# Antibody Fv variants against a Limosilactobacillus DUF771 domain-containing protein

The target, a DUF771 domain-containing protein from Limosilactobacillus: MSKVSLSNLEISIPDNLVVIPKTELDRLWNDELVGRMWGITDVAKRLGVSDKWVRNEILYNPRFKLEIENLKLQGVVIKGPGTSPWRFQASKFGPWLDNHIQNFKWS

The starting Fv, numbered sequentially along each chain: VH: QVQLQESGPGLVKPSETLSLTCAVSGHSIDYDYEWGWIRQPPGRGLEWIGSINFDGIIITNPSLKSRATISVDTSKNQFSLKLNSVTAADTAVYYCARWGNIFQKESYWGQGTLVTVSS VL: DIQLTQSPSFLSASVGDRVTIICRASQGISRYLAWYQQKPGKAPKLLIYAASRLQSGVPSRFSGSGSGTEFTLTISSLQPEDFATYYCQQMYSDRLTFGQGTKVEIK

A model of the two together, with the target as the first chain:
């Protein structure tokens, strides 16, 4: 819990900034992802890598094969046959990515 | 087994459009792979022309200044190249090819077809 | 665009020699590099994928190494059938690029 001391202290807030509770900030961030479907490009932008890196190091890497199949069964990852593109539920795949950051081969 | 075969005219006049088709057999065109065109001028190196990526998006070499158009016909299991406003510099052997991800051990190329740009 | 520079561009060697070809990338491409062999009048043939993995049917005298920006193709004992031009290719970017090639001649 952060404190605000009021002993003759004034805090100037620039016109382009607001103060909100941390829980409201967290809610707004979560609302950004709820209902949002990502493509590979969205995942690549989140990770700061190329689309091919995401495809190769995550989606087709044998190391993650069982996890990706489980995510498909859950509807978090969607890949139909043929020419169907990859799609991802942002609100669930985002946290999965965050939990696996140290498992990816960054070099 | 997968086979790719280029077809099209071997001689094209300057300023006209070069048009090639790659017929794919042994595998349906899908986007688990990338499909594309490469060319090689006589005695020179390989130059990528463009590809259909794993999202079905067509990307072409900017050095060709939007002269290259790639299309896919999944019902015929073919993909095609058109190169507009050709000059003698476009004389090359043209290959179609398929690339997999880095965990796949196969890359398939057609045999190549020479296209000569000459009046 | 990612530029690939091969060295040497041309080399002459005897049967039995150890041959080394270097490919340098203008930016990091992880292990997203392939090596091809091309004989006159033929399409390029894949030798090495993922920088170091030997394609099926390729003799074990061929090997690849490297990651990031510097990659090496090695032929441990050059054979008469290895007279060819060798190309590196990156697959990190959506815009594929090739090295300029290395022509290997038998003395």
């Amino acid at each position: 819990m952060s404190k605000v001391s009021l002993s003759n202290l004034e805090i100037s807030i620039p016109d382009n900034l607001v103060v909100i509770p941390k829980t409201e900030l967290d809610r707004l961030w979560n609302d950004e992802l709820v209902g949002r479907m990502w493509g590979i490009t969205d995942v690549a932008k989140r990770l700061g890598v190329s689309d091919k890196w995401v495809r190769n190091e995550i989606l087709y890497n044998p190391r993650f094969k069982l996890e990706i199949e489980n995510l498909k069964l859950q509807g978090v990852v969607i890949k139909g046959p043929g020419t169907s593109p990859w799609r991802f539920q942002a609100s669930k795949f985002g946290p999965w990515l965050d939990n696996h950051i140290q498992n990816f081969k960054w070099s | 087994q997968v086979q790719l075969q280029e077809s099209g005219p071997g001689l094209v006049k300057p300023s006209e459009t070069l048009s090639l088709t790659c017929a794919v057999s042994g595998h349906s065109i899908d986007y688990d792979y990338e499909w594309g065109w490469i060319r090689q001028p006589p005695g020179r190196g390989l130059e990528w022309i463009g590809s259909i990526n794993f999202d079905g998006i067509i990307i072409t070499n900017p050095s060709l200044k939007s002269r290259a158009t790639i299309s896919v016909d999944t019902s015929k299991n073919q993909f095609s190249l058109k190169l507009n406003s050709v000059t003698a510099a476009d004389t090359a052997v043209y290959y179609c090819a398929r690339w997999g991800n880095i965990f796949q051990k196969e890359s398939y190329w057609g045999q190549g077809t020479l296209v000569t740009v000459s009046s | 665009d990612i530029q690939l520079t091969q060295s040497p561009s041309f080399l002459s060697a005897s049967v039995g020699d150890r041959v080394t070809i270097i490919c340098r990338a203008s930016q990091g491409i992880s292990r997203y590099l392939a090596w091809y062999q091309q004989k006159p009048g033929k399409a390029p043939k894949l030798l090495i994928y993922a920088a170091s993995r030997l394609q099926s049917g390729v003799p074990s005298r061929f090997s690849g190494s490297g990651s990031g920006t510097e990659f090496t193709l090695t032929i441990s004992s050059l054979q008469p059938e290895d007279f060819a031009t060798y190309y590196c290719q990156q697959m990190y970017s959506d815009r594929l690029t090739f090295g300029q090639g290395t022509k290997v001649e038998i003395k």

Nothing here was tested in the laboratory; all structures and changes in binding are computational predictions.

## CDR-L3, CDR-L1 and CDR-H2

The first candidate carries VL p.Asp94Ser in CDR-L3, where the original aspartate lies close to the like-charged target residue Asp51. Predicted affinity decreases relative to the starting design, which remains the working design. The candidate has no reliable modelled pose. Removing an apparent repulsion might have helped, so the starting contacts do not explain this result.

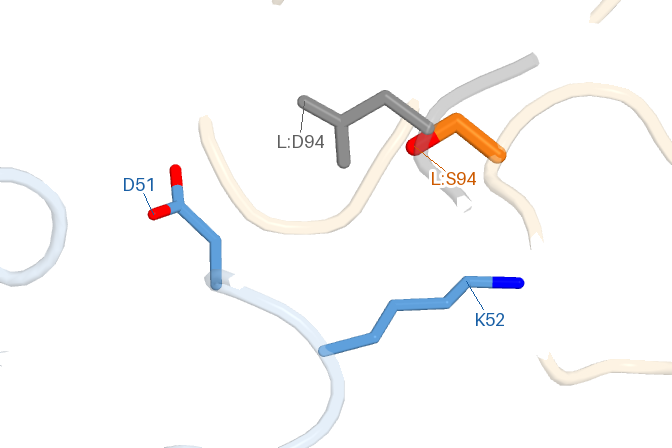
VL p.Asp94Ser near target Asp51 and Lys52, with the old side chain in gray, the new one in orange and target residues in blue. These views use one predicted model apiece and draw its polar contacts as dashes; the text goes by what most predictions agree on, which may be fewer bonds.

VL p.Tyr32Asp/p.Tyr92Lys exchanges two aromatic residues for charged ones. VL Tyr32, in CDR-L1, lies against target Lys52, Trp53, Asn56 and Glu57 and hydrogen-bonds to Glu57. VL Tyr92, in CDR-L3, contacts target Ser50 and Trp53, and its backbone hydrogen-bonds to Ser50. The pair is expected to reduce affinity and is not kept. No binding mode can be assigned with confidence. Loss of aromatic surface around target Trp53 is a plausible cause, as is an acid placed near Glu57, but the two mutations cannot be separated.

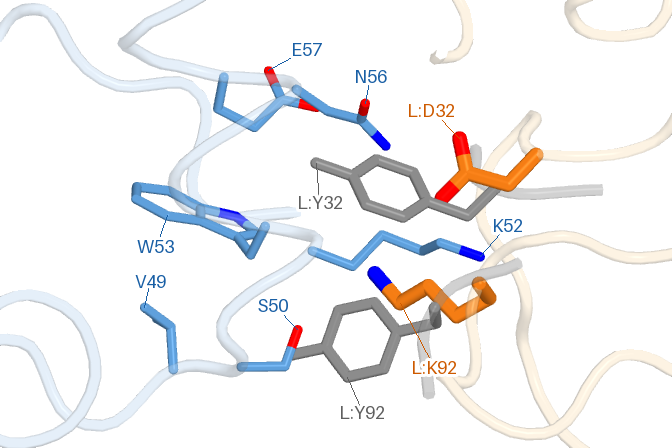
VL p.Tyr32Asp/p.Tyr92Lys with target Val49, Ser50, Lys52, Trp53, Asn56 and Glu57.

The next candidate combines VH p.Phe54Gln with VL p.Met91Leu. VH Phe54, in CDR-H2, rests on target Ile40, Asp51, Lys52 and Arg55, while VL Met91, in CDR-L3, only grazes target Lys52. The combination is predicted to be advantageous and becomes the working design.

The Fv now sits differently, with VH Gln54 against target Tyr60 and the backbone of VL Leu91 hydrogen-bonded to target Lys52. VH Asp55 gains a salt bridge with target Arg55 and hydrogen bonds to Tyr60 and Trp86. In exchange, VH Asp30 and Tyr31 lose their contacts with target Gly82, and VH Asp32 loses its hydrogen bond to Tyr60. The new polar network may outweigh these losses, although neither mutation can be credited alone.

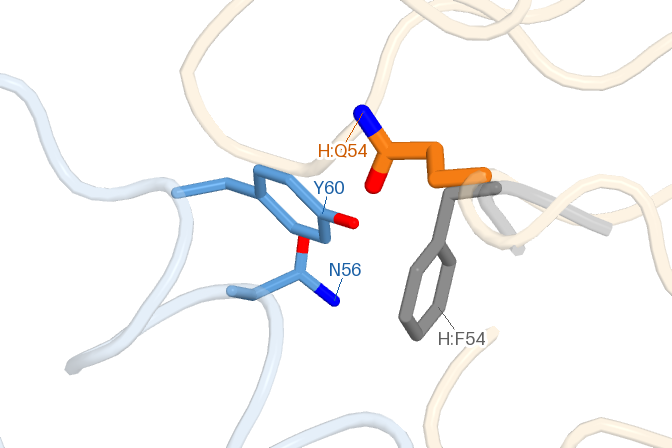
VH p.Phe54Gln with target Asn56 and Tyr60, the old binder superimposed on the new pose.

In this arrangement VL Asp94 forms a salt bridge with target Arg55, and VL p.Asp94Asn substitutes a neutral amide of similar shape. Predicted affinity is much lower, so the aspartate stays. The model cannot place the candidate reliably. With both serine and asparagine faring worse, the negative charge probably matters here despite the nearby target Asp51.

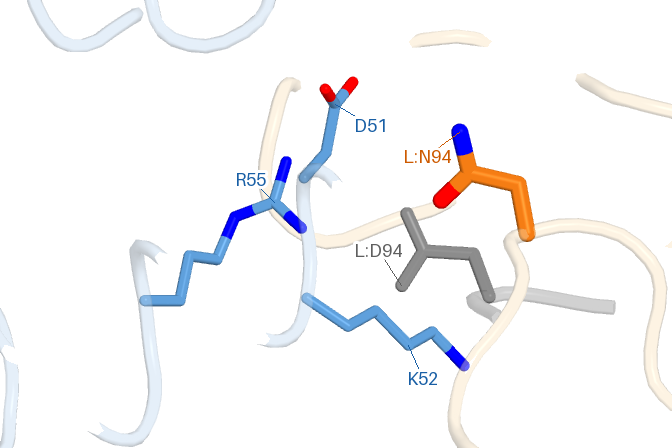
VL p.Asp94Asn with target Asp51, Lys52 and Arg55.

## CDR-H2 and the light-chain contacts

VH p.Asp55Ser shortens and neutralizes the side chain that pairs with target Arg55 and hydrogen-bonds to Tyr60 and Trp86. The mutation is predicted to be damaging and is dropped. Serine makes a hydrogen bond to target Arg55 but none to the aromatic residues, and the Fv moves. VH Asp30, Tyr31 and Asp32 recover their earlier contacts with target Gly82 and Tyr60, while VL Tyr32 leaves Trp53 and VL Tyr92 loses its hydrogen bonds to Ser50. The carboxylate thus appears to help set the position of both chains.

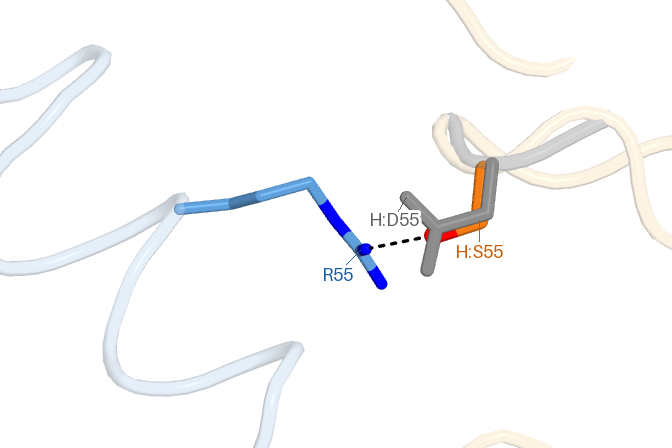
VH p.Asp55Ser with target Arg55, the old binder superimposed on the new pose.

VH p.Asp55Asn alters the same link to target Arg55, Tyr60 and Trp86, keeping the size of the side chain while removing its charge. Predicted affinity decreases, and the working design is unchanged. The pose is uncertain. An amide can hydrogen-bond but cannot form a salt bridge, which suggests that shape and polarity are insufficient here.

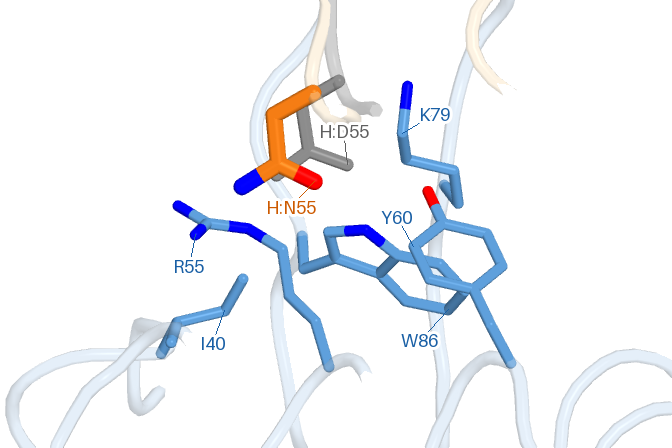
VH p.Asp55Asn overlaid on the earlier pose, with target Ile40, Arg55, Tyr60, Lys79 and Trp86.

Another candidate joins VH p.Asp55Val to VL p.Ser93Gln. The aspartate engages target Arg55, Tyr60 and Trp86, whereas VL Ser93, in CDR-L3, has only marginal contact with target Lys52. Together they are expected to reduce affinity sharply, and neither is carried forward. No dependable complex emerges. Valine offers neither charge nor side-chain hydrogen bonds, which could account for the loss, but the glutamine's share is unknown.

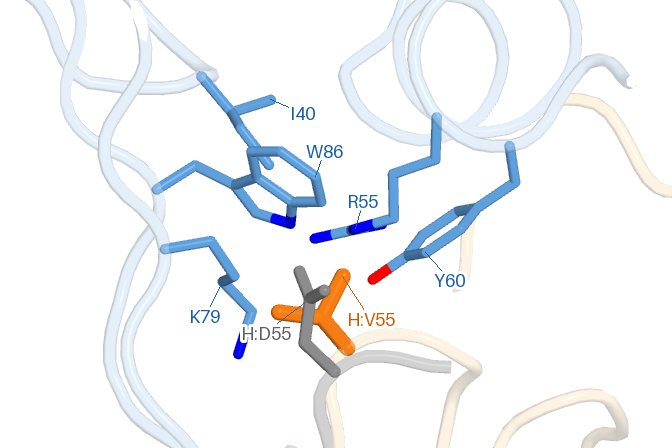
VH p.Asp55Val overlaid on the earlier pose, with target Ile40, Arg55, Tyr60, Lys79 and Trp86.

VH p.Asp55Ile is paired with VL p.Arg31Gln. Besides the aspartate's network, this changes a CDR-L1 arginine that forms a salt bridge with target Glu57, lies along Lys105 and hydrogen-bonds to its backbone. Predicted affinity is far lower, and the candidate is set aside. Its binding mode is unresolved. Each mutation removes one partner of a salt bridge, so either or both could be responsible.

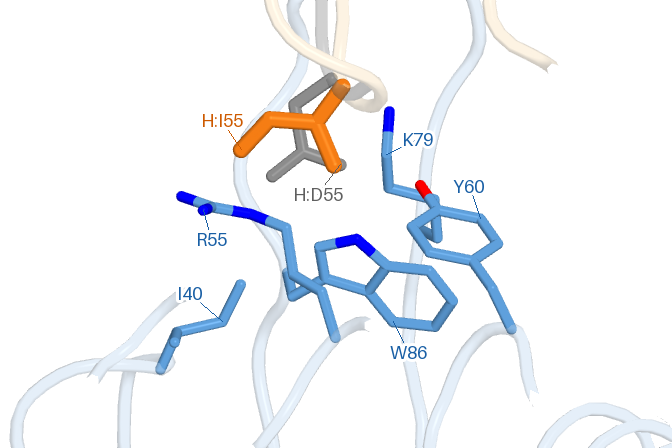
VH p.Asp55Ile overlaid on the earlier pose, with target Ile40, Arg55, Tyr60, Lys79 and Trp86.

VL p.Leu91Arg introduces a long, basic side chain where the backbone hydrogen-bonds to target Lys52. It is predicted to be severely damaging, and leucine is retained. The model finds no convincing pose. Arginine could in principle make the same backbone bond, so the likelier problem is a positive charge beside the target's lysine.

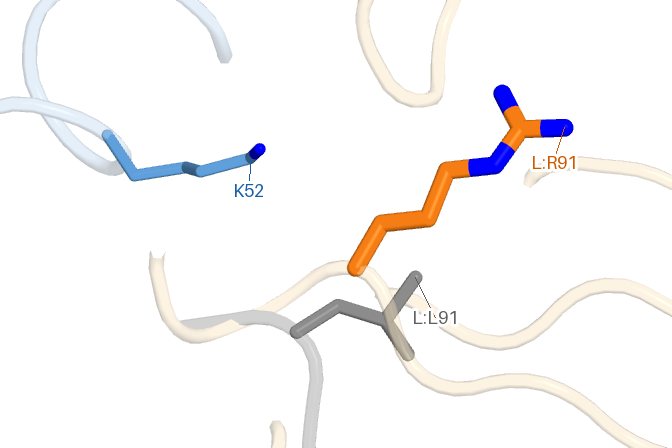
VL p.Leu91Arg beside target Lys52.

VL p.Tyr32Lys replaces the ring that covers target Trp53, Asn56 and Glu57 and hydrogen-bonds to Glu57. Predicted affinity decreases steeply, so the tyrosine stays. The candidate cannot be positioned with confidence. Although lysine could complement target Glu57, it lacks a flat aromatic face. The earlier candidate with aspartate here also fared worse, albeit with a second mutation, consistent with a site that needs the ring more than a charge.

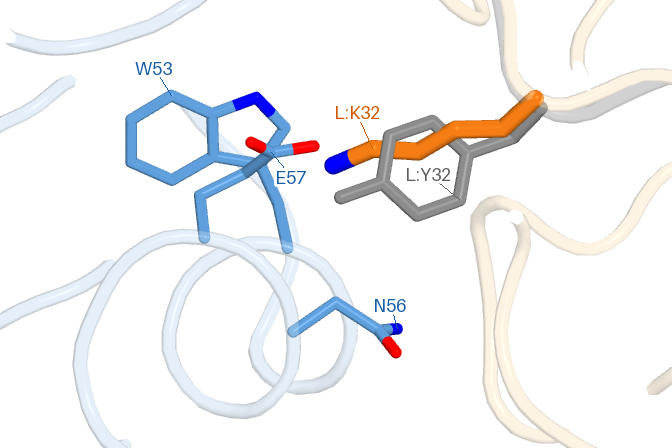
VL p.Tyr32Lys overlaid on the earlier pose, with target Trp53, Asn56 and Glu57.

VH p.Asp55His puts an imidazole in place of the carboxylate that engages target Arg55, Tyr60 and Trp86. This is expected to reduce affinity greatly and is not adopted. Again the pose is unreliable. Histidine is bulkier and, like every replacement tried at this position, lacks the negative charge that appears to anchor CDR-H2.

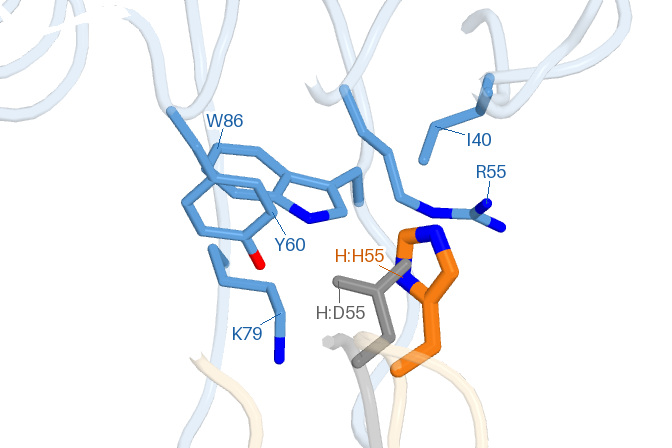
VH p.Asp55His overlaid on the earlier pose, with target Ile40, Arg55, Tyr60, Lys79 and Trp86.

The next candidate carries VH p.Ile57Thr and VL p.Arg31Leu. VH Ile57, in CDR-H2, just brushes target Thr83, while VL Arg31 pairs with target Glu57 and contacts Lys105. Predicted affinity is much lower, and both mutations are discarded. No trustworthy pose is obtained. Loss of the arginine's polar contacts seems the likelier cause, but VL Arg31 has not been changed on its own.

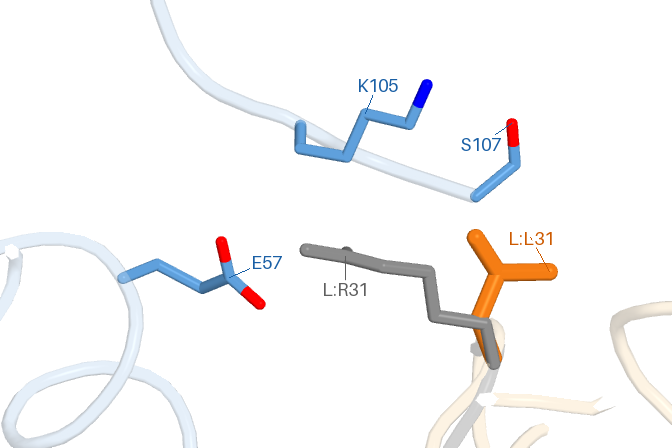
VL p.Arg31Leu overlaid on the earlier pose, with target Glu57, Lys105 and Ser107.

## The heavy-chain loops and VL position 91

In CDR-H3, VH p.Phe103Arg replaces a ring that rests against target Asn56, Glu57 and Asn61. The mutation is expected to enhance affinity substantially, and this candidate becomes the working design. Arginine maintains contact with target Asn61 and hydrogen-bonds to the backbone of Asn56 and Tyr60. These residues lie toward the end of a helix, where backbone carbonyls are often available. A guanidinium group can donate hydrogen bonds to them and a phenyl ring cannot, which probably explains the gain.

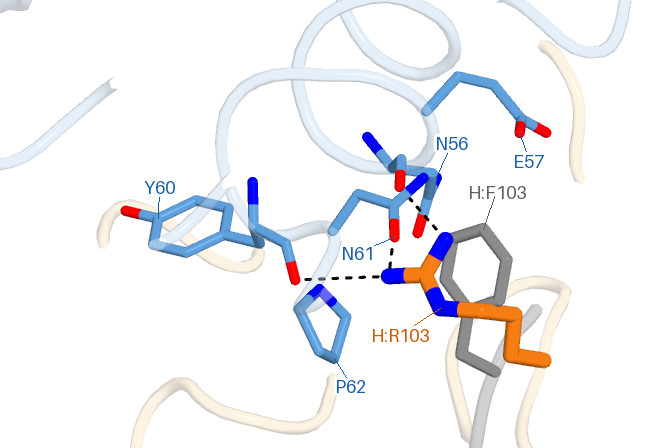
VH p.Phe103Arg with target Asn56, Glu57, Tyr60, Asn61 and Pro62.

VH p.Glu34Thr changes the CDR-H1 glutamate that forms a salt bridge with target Lys52. It is predicted to be highly damaging, and glutamate is kept. Threonine, shorter and uncharged, scarcely reaches the lysine. Target Lys52 is probably left within the interface without its countercharge.

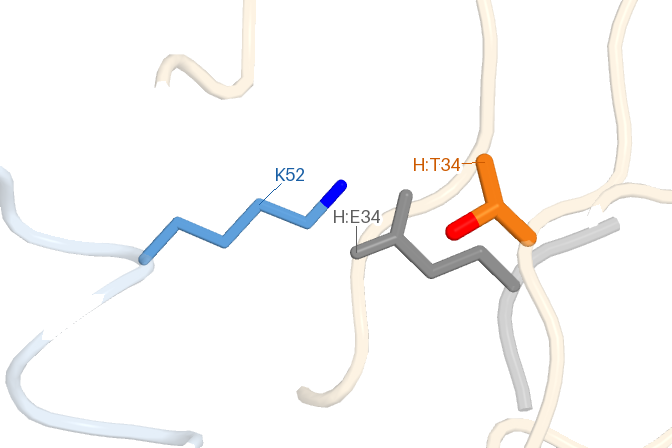
VH p.Glu34Thr beside target Lys52.

VL p.Leu91Phe enlarges the hydrophobic residue whose backbone hydrogen-bonds to target Lys52. Predicted affinity increases, and the mutation joins the working design. That bond persists, and new ones form from the backbone of VL Ser93 to target Lys52 and from the backbone of VH Ile102 to target Asn56. The ring itself gains no direct target contact. Its benefit may be indirect, supporting CDR-L3 and CDR-H3 with bulk that, unlike arginine's, carries no charge.

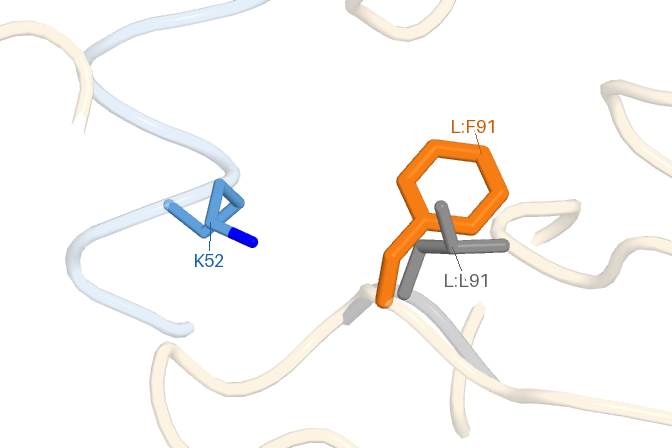
VL p.Leu91Phe beside target Lys52.

VH p.Ile102Lys alters a CDR-H3 residue that lies against target Asn56 and hydrogen-bonds to it through the backbone. Predicted affinity is lower, so isoleucine remains. Lysine forms a salt bridge with target Glu57 but gives up the Asn56 contacts. Meanwhile, VL Arg31 loses its own salt bridge with Glu57 and moves away from target Lys105. The two basic side chains seem to compete for one acid, so the new ion pair merely displaces an existing one.

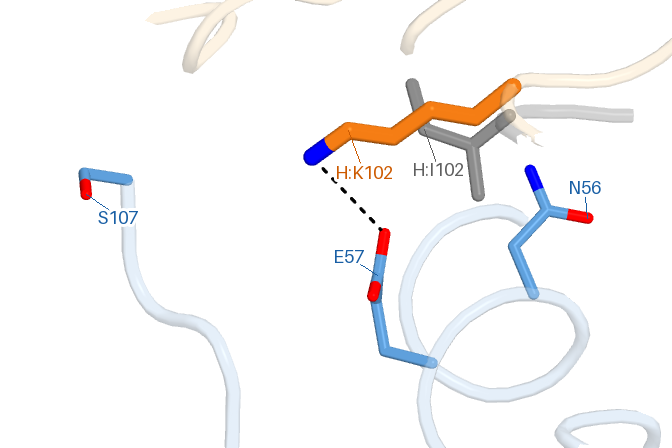
VH p.Ile102Lys with target Asn56, Glu57 and Ser107.

VH p.Gly56Ile adds a branched side chain in CDR-H2, where glycine makes only glancing contact with target Thr83. The mutation is predicted to be advantageous and is carried forward. Isoleucine settles against target Gly82 and Thr83. It probably fills vacant space beside this loop, while the neighboring VH Asp55 keeps its polar network.

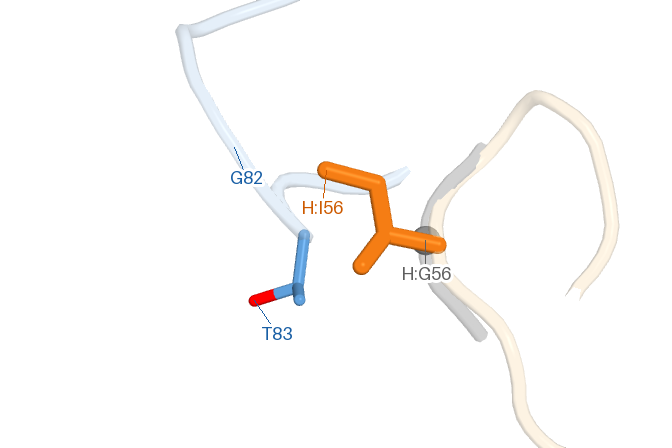
VH p.Gly56Ile with target Gly82 and Thr83.

## The interface as a whole

The best design overall carries VH p.Phe54Gln/p.Gly56Ile/p.Phe103Arg and VL p.Met91Phe, the last reached by way of leucine. Its predicted affinity is far higher than that of the starting Fv, and its interface is modelled with confidence.

Its sequence is: VH: QVQLQESGPGLVKPSETLSLTCAVSGHSIDYDYEWGWIRQPPGRGLEWIGSINQDIIIITNPSLKSRATISVDTSKNQFSLKLNSVTAADTAVYYCARWGNIRQKESYWGQGTLVTVSS VL: DIQLTQSPSFLSASVGDRVTIICRASQGISRYLAWYQQKPGKAPKLLIYAASRLQSGVPSRFSGSGSGTEFTLTISSLQPEDFATYYCQQFYSDRLTFGQGTKVEIK

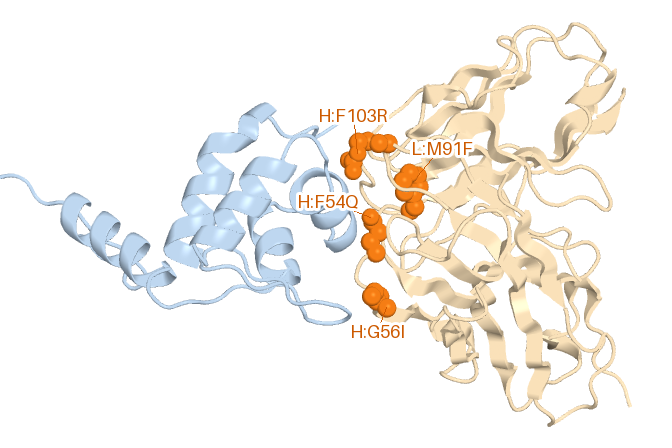
The final complex, with the target in pale blue, the Fv in pale orange and side chains that differ from the start as orange spheres.

The predictions favor a binder that matches the charges on the target helix containing Lys52, Arg55 and Glu57. Target Lys52 calls for an acid with sufficient reach, VH Glu34, along with backbone hydrogen bonds from VL Phe91 and Ser93. Target Arg55 favors aspartates at both VH 55 and VL 94, the former also bonding to target Tyr60 and Trp86. Target Glu57 appears best served by one basic partner, VL Arg31, although the evidence for keeping it is indirect.

Around these charges, the models prefer tyrosines over target Trp53, most clearly at VL 32 and less certainly at VL 92. They favor arginine at VH 103 to reach the target backbone at Asn56 and Tyr60, and hydrophobic side chains at VL 91, at VH 102 against target Asn56, and at VH 56 against the Gly82–Thr83 loop. Glutamine at VH 54 lies against target Tyr60, though its contribution was never isolated. The changes to avoid, on these predictions, are neutralizing the interface acids, even with a similarly shaped amide, trading the tyrosines for charged residues, and adding positive charge beside target Lys52 or in competition for Glu57.